The target is the flagellar biosynthesis protein FlgC from Alphaproteobacteria.

Target sequence: MNGISTSLSGLLAASTRANTAANNIVNAYNTSFPLGGDTSTAALRSTRAYVPQKVINSSGRNGGVIATKVPVNPASFSLYSPNDPASNSNGFVDIPNVDPAIEFSELIKAKQAYKTNAAVIRTLSETEETALDIIK

Starting binder: HRDFEEILRILFEPYVENRKEFRRLAEKKDKVADRGDGTPDFRDVLRYFVEELDELDDLELELYEFVKRERDR

Co-folded model of the target and the binder:
Amino acid sequence: MNGISTSLSGLLAASTRANTAANNIVNAYNTSFPLGGDTSTAALRSTRAYVPQKVINSSGRNGGVIATKVPVNPASFSLYSPNDPASNSNGFVDIPNVDPAIEFSELIKAKQAYKTNAAVIRTLSETEETALDIIK
Amino acid sequence: HRDFEEILRILFEPYVENRKEFRRLAEKKDKVADRGDGTPDFRDVLRYFVEELDELDDLELELYEFVKRERDR
């Protein structure tokens, strides 16, 4: 597999990592009814809990990168918030296990990986006309 | 000989699908008050995150346009 294909896989992995961080952070304050202690009708009618994802990179068969999303464990923490409509009879809600600082770091890393792989693609295109013939 | 249009769609998919949805959700969160417990204003955190993501979107678009321009030569 040529260097362009390897760099494309890196671009896709970087995009997956950035999108995963964005989804985590936009849902970071979506509290939910704690299911681990209450099986009442209120629990059945509650909003589904957001399950944060993290990205694990692995090597592909041709030396590229495969980004895989896996659930964060634990998915949530208990938070005392008795005025939250999702709270249980003890005043607790589940809040997603999302650390905004980690998600910012992940986005910054994804940007750097994207830049690196994009630079490789541009360099290969500028210095190797034969590689561009594949594009036609 | 590969279908280059398919490669371009793959490069653009995160830009079109997930980024548009994230921005829609972030705009809604811009009206959500903080948690009232003294933590930093989450709306400012979301705004800064969107700014960083915009930079990545620009990089993706620049690369997409570069590749499309090279394909058409």

All structures and binding outcomes here come from a prediction model, and none has been measured in an experiment.

## Round 1: positions 48, 49, 53, 59

Y48->S + F49->L + L53->F + L59->F ranks far lower than the starting binder, which remains the working design. The model cannot place this variant confidently. All four original residues contact the target from the binder's second helix, with F49 reaching across target A21, A22, I25, E103, F104 and L107. No single replacement can be blamed.

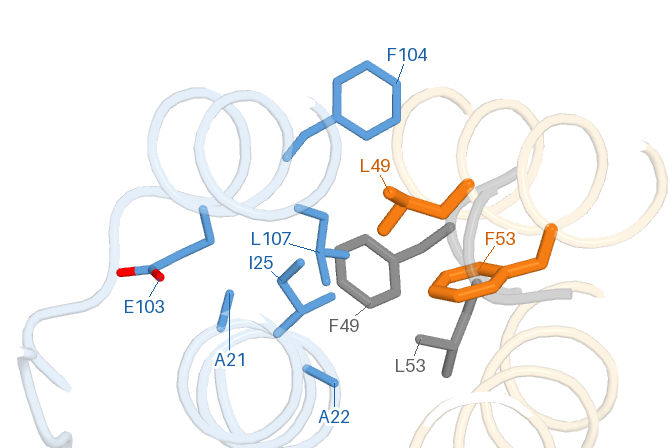
F49->L and L53->F near target I25, F104 and L107, with old side chains gray, new ones orange and target residues blue. These views use one predicted model apiece and draw its polar contacts as dashes; the description keeps to bonds found in a majority of the models.

## Round 2: positions 39, 42, 49, 59

With T39->S + F42->L + F49->Y + L59->K, predicted binding is much weaker. No reliable pose emerges. Binder F42 normally rests on target I25 and Y29, and binder L59 on Y114 and K115, so a lysine at 59 might be repelled by K115.

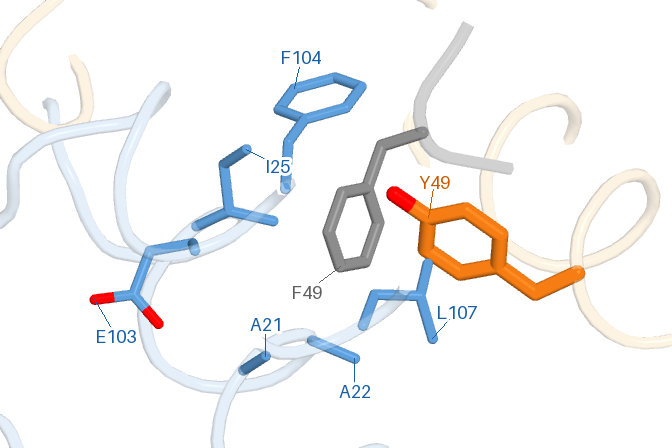
F49->Y laid onto the earlier pose, near target I25, F104 and L107.

## Round 3: positions 4, 14, 24, 49

F4->L + P14->T + R24->L + F49->A ranks higher and becomes the working design. The binder shifts, with its I7 reaching target I4 and its N18 hydrogen-bonding to target S15, while its R19 loses a bond to target N19. The new side chains make only light contact: binder A49 just grazes target I25, F104 and L107. Less bulk at 49, or removing a helix-disrupting proline, may allow a better fit, but neither is tested alone.

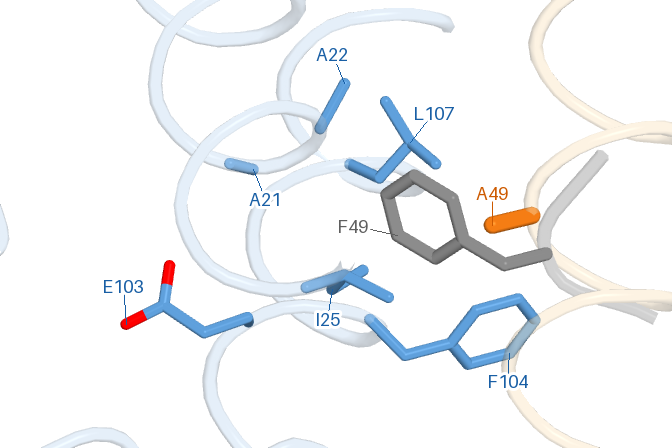
F49->A beside target I25, F104 and L107.

## Round 4: positions 28, 55, 60, 63

K28->I + E55->S + E60->M + L63->P is far less likely to bind, by the model. There is no trustworthy pose to inspect. Serine cannot keep binder E55's salt bridge with target K111, and proline probably distorts the helix where binder L63 meets target A118 and R122.

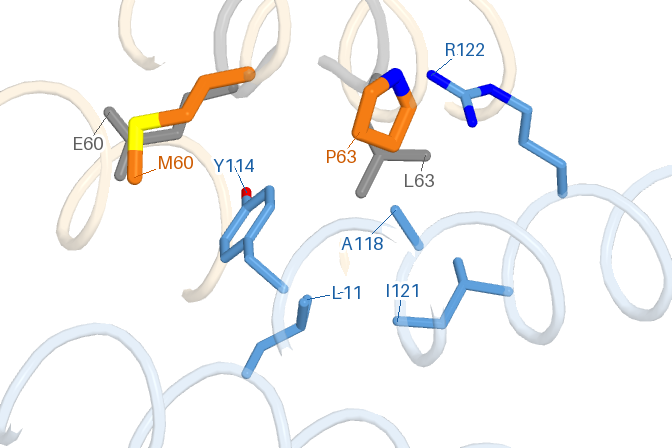
L63->P and E60->M laid onto the earlier pose, near target Y114, A118 and R122.

## Round 5: position 42

F42->Y makes predicted binding much stronger and is carried forward. The phenylalanine lies against target A28 and Y29. Tyrosine keeps the Y29 contact, adds packing on I25 and P100, and hydrogen-bonds to the backbone of I25. Only a hydroxyl is added, so the likely explanation is that it anchors the ring at the end of this target helix.

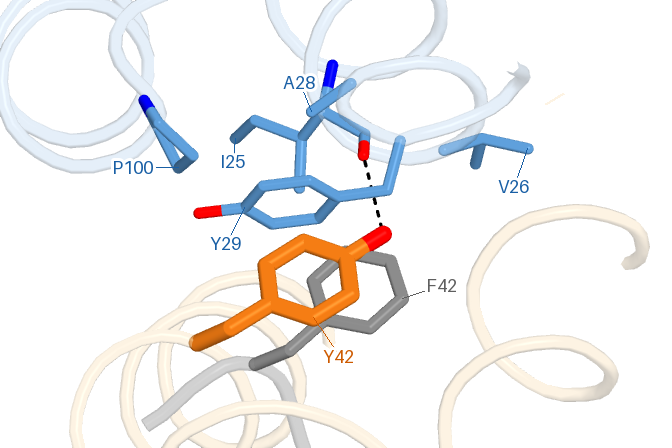
F42->Y among target I25, V26, A28, Y29 and P100.

## Round 6: positions 21, 28, 42, 52

The model ranks E21->Y + K28->F + Y42->I + E52->D far lower. It finds no convincing placement. Isoleucine lacks binder Y42's ring and hydroxyl, and aspartate may be too short to match binder E52's packing and salt bridge with target K111.

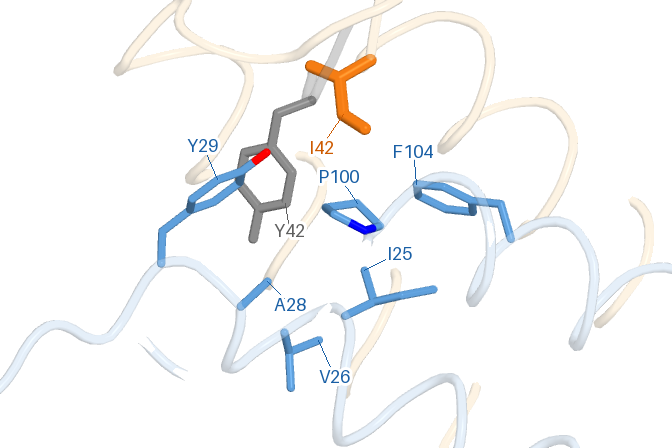
Y42->I near target I25, Y29 and P100.

## Round 7: position 42

Y42->L alone gives much weaker predicted binding. Leucine still touches target Y29 but loses I25, P100 and the backbone hydrogen bond. Being hydrophobic is apparently not enough at this site.

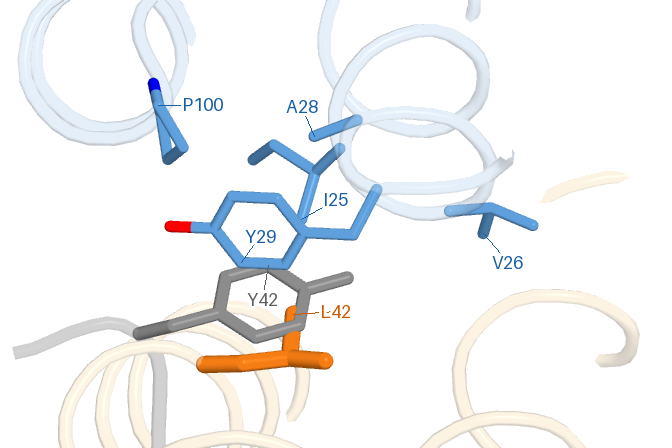
Y42->L beside target I25, Y29 and P100.

## Round 8: positions 10, 45

I10->V + V45->Y is more likely to bind, by the model, and becomes the working design. At binder position 45, valine touches target I25 and P100, whereas tyrosine spreads over P100, A101 and F104, a nonpolar patch that plausibly suits a ring. Binder V10 keeps target L8 and lets go of L12, while binder I7 gains I121. The credit belongs to the pair.

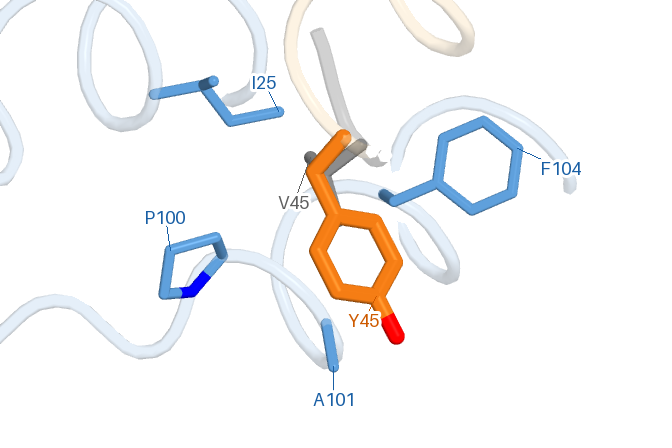
V45->Y near target P100, A101 and F104.

## Round 9: positions 17, 24, 42, 70

E17->D + L24->F + Y42->H + E70->Q ranks far lower. Binder H42 keeps the bond to target I25's backbone and the contact with Y29, but loses the bond to V26 and the packing on I25, A28 and P100. The other three positions have little contact to lose, which makes the smaller ring a plausible cause.

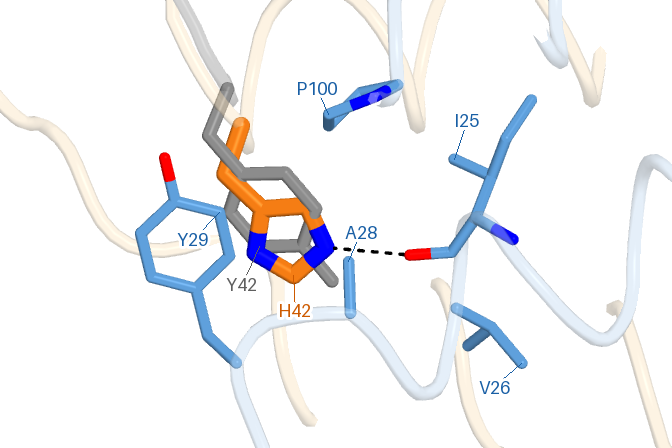
Y42->H among target I25, V26, A28, Y29 and P100.

## Round 10: positions 11, 35

For L11->V + R35->E, predicted binding is much weaker. Binder L11 only brushes target L11 and Y114, valine has no steady contact, and binder position 35 has none before or after. Nearby, binder N18 and E21 lose their hold on target N19. The first helix may settle differently, but the replaced residues' own contacts do not explain the drop.

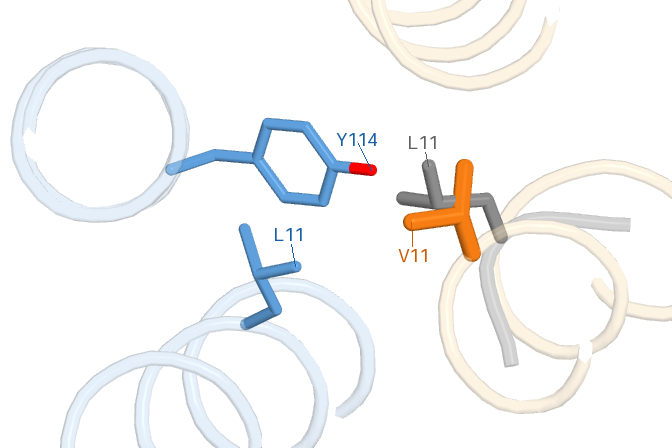
The binder's L11->V near target L11 and Y114.

## Round 11: positions 6, 21

E6->R + E21->D is much less likely to bind, by the model. Binder R6 gains a hydrogen bond to target S5 and firmer contact with L8. However, binder D21 reaches only target N19, giving up glutamate's packing on A22 and N23 and its bond to the N23 backbone. Side-chain length may matter here, since the charge is unchanged.

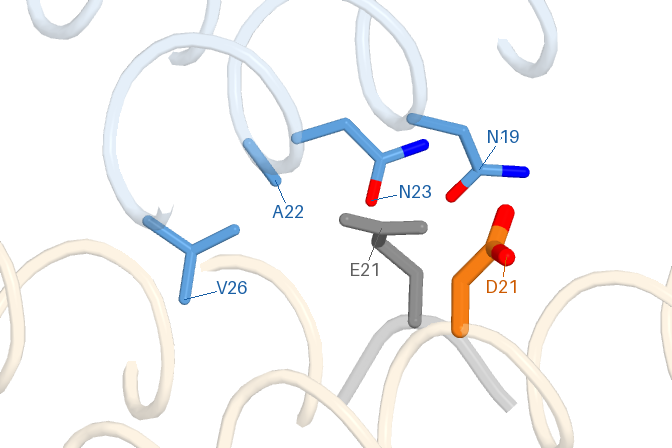
E21->D beside target N19, A22 and N23.

## Round 12: positions 16, 39

V16->D + T39->D ranks about level with the working design and is not kept. In the binder's loop, D39 turns a glancing contact with target Y29 into packing and a hydrogen bond. Binder position 16 stays off the interface, and binder T14 loses target S15, perhaps offsetting the gain.

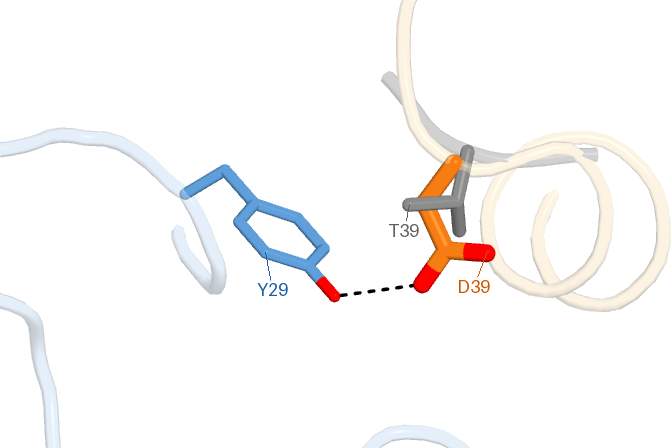
T39->D next to target Y29.

## Round 13: positions 23, 70

Predicted binding is essentially unchanged by R23->N + E70->L, so the working design stays. Binder L70 settles against target S125 and E129, which glutamate only skims, but binder L4 loses S125. Binder position 23 makes no lasting contact either way.

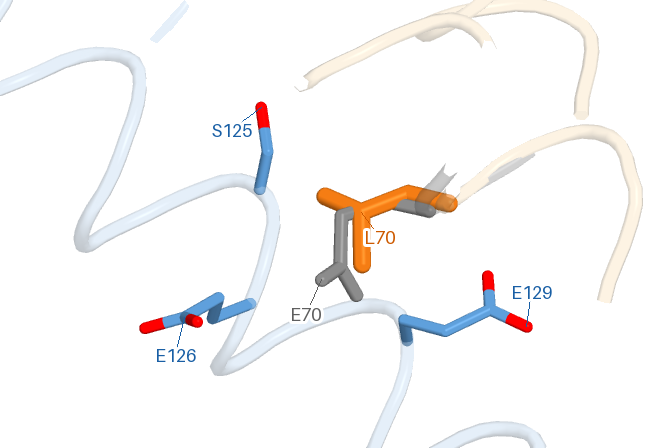
E70->L near target S125, E126 and E129.

## Round 14: position 3

D3->V ranks lower. Binder D3 sits near the like charge of target E128, and valine removes that pairing while contacting target I4. Both look helpful, so the contacts leave this result unexplained.

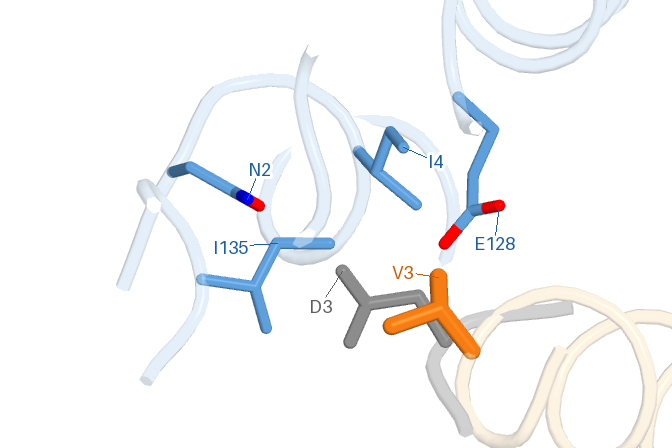
D3->V near target I4 and E128.

## Round 15: positions 42, 49, 59, 62

Y42->W + A49->S + L59->E + E62->R leaves predicted binding far weaker. The pose is too uncertain to read. Tryptophan may not fit binder Y42's site, binder L59's hydrophobic contact with target Y114 is at risk, and binder R62 could face the like charge of target R122.

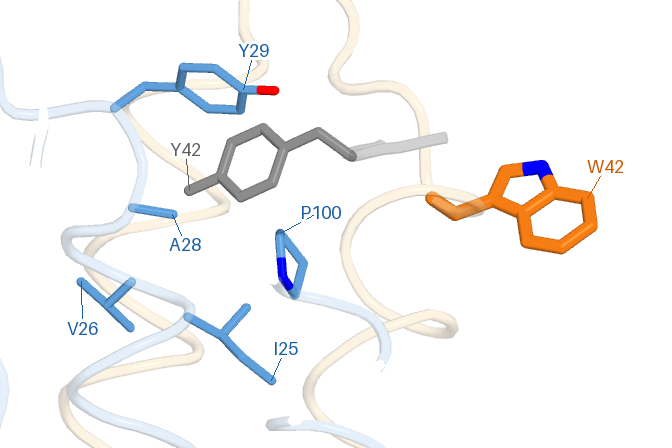
Y42->W laid onto the earlier pose, near target I25, Y29 and P100.

## Round 16: positions 17, 21, 53, 66

By the model, E17->Q + E21->K + L53->K + F66->Y is far less likely to bind. Binder K53 and Y66 add hydrogen bonds to target N19 and E126, respectively. Yet binder K21 only skirts target N19 and N23, losing glutamate's backbone bond, and binder Y42 loses its packing on target I25. The new bonds seem unable to compensate.

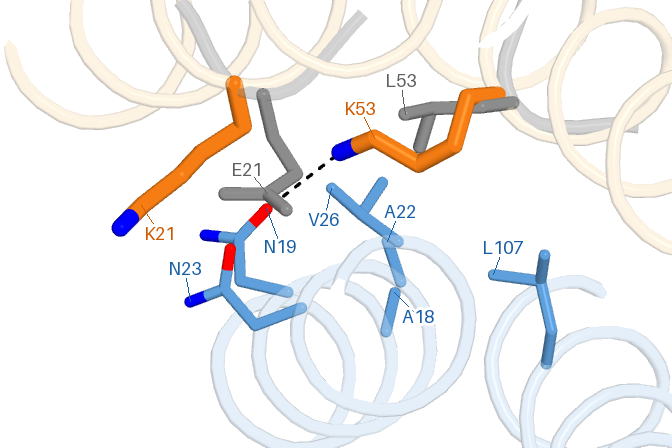
E21->K and L53->K near target N19, A22, N23 and L107.

## Round 17: positions 11, 25, 52, 59

L11->A + L25->E + E52->L + L59->V ranks far lower. Binder L52 packs against target F104, L107, I108 and K111 but cannot form glutamate's salt bridge. Binder V59 also loses K111, binder E25 retains little of leucine's contact with target V26, and the whole pose moves. Any of these could contribute.

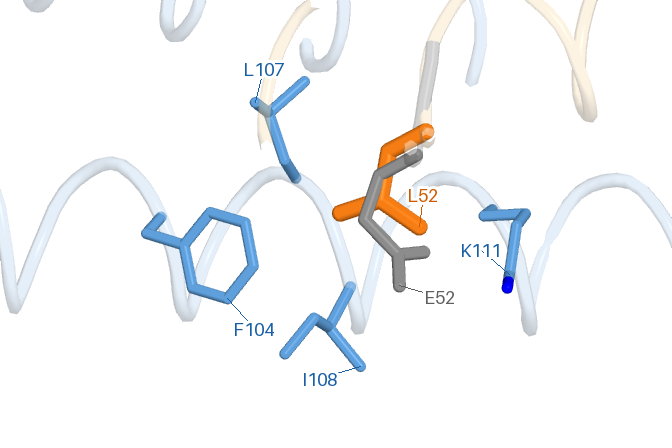
E52->L among target F104, L107, I108 and K111.

## What the target wants

The best design comes from round 8 and ranks far higher than the start, with a confidently predicted interface. It carries F4->L + I10->V + P14->T + R24->L + F42->Y + V45->Y + F49->A.

Final binder: HRDLEEILRVLFETYVENRKEFRLLAEKKDKVADRGDGTPDYRDYLRYAVEELDELDDLELELYEFVKRERDR

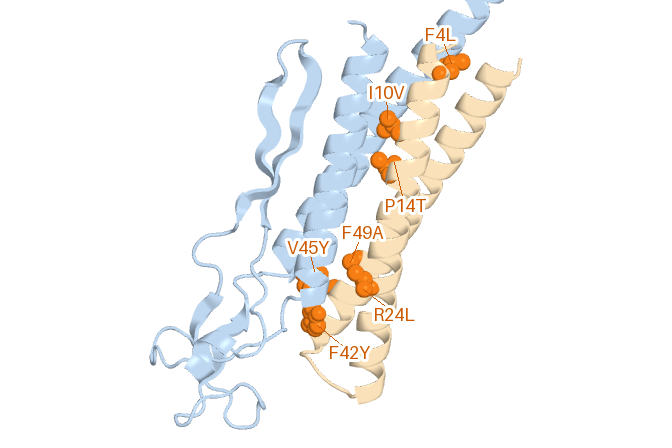
The final complex, with the target pale blue, the binder pale orange and side chains that differ from the start as orange spheres.

The predictions most clearly favor tyrosine at binder position 42, with its ring against target I25, Y29 and P100 and its hydroxyl bonded to the backbone. They also favor an aromatic at 45 over target P100 and F104, and alanine at 49, although both arrive with other replacements.

Further along the second helix, the favored design pairs binder E52 and E55 with target K111, and lays hydrophobic L56, L59, L63 and F66 along the target surface from Y114 to R122. On the first helix, binder I7 and L25 cover target L8 and V26, while binder N18 and E21 supply hydrogen bonds around target S15, N19 and N23.

The model disfavors leucine at binder position 42 and valine at 3, each tested alone. Evidence from grouped replacements also argues against other residues at 42, smaller ones at 11, proline in the second helix, and changes to E21, E52 or L59. Extra contacts at 39 and 70 bring no net predicted gain in the pairs tried.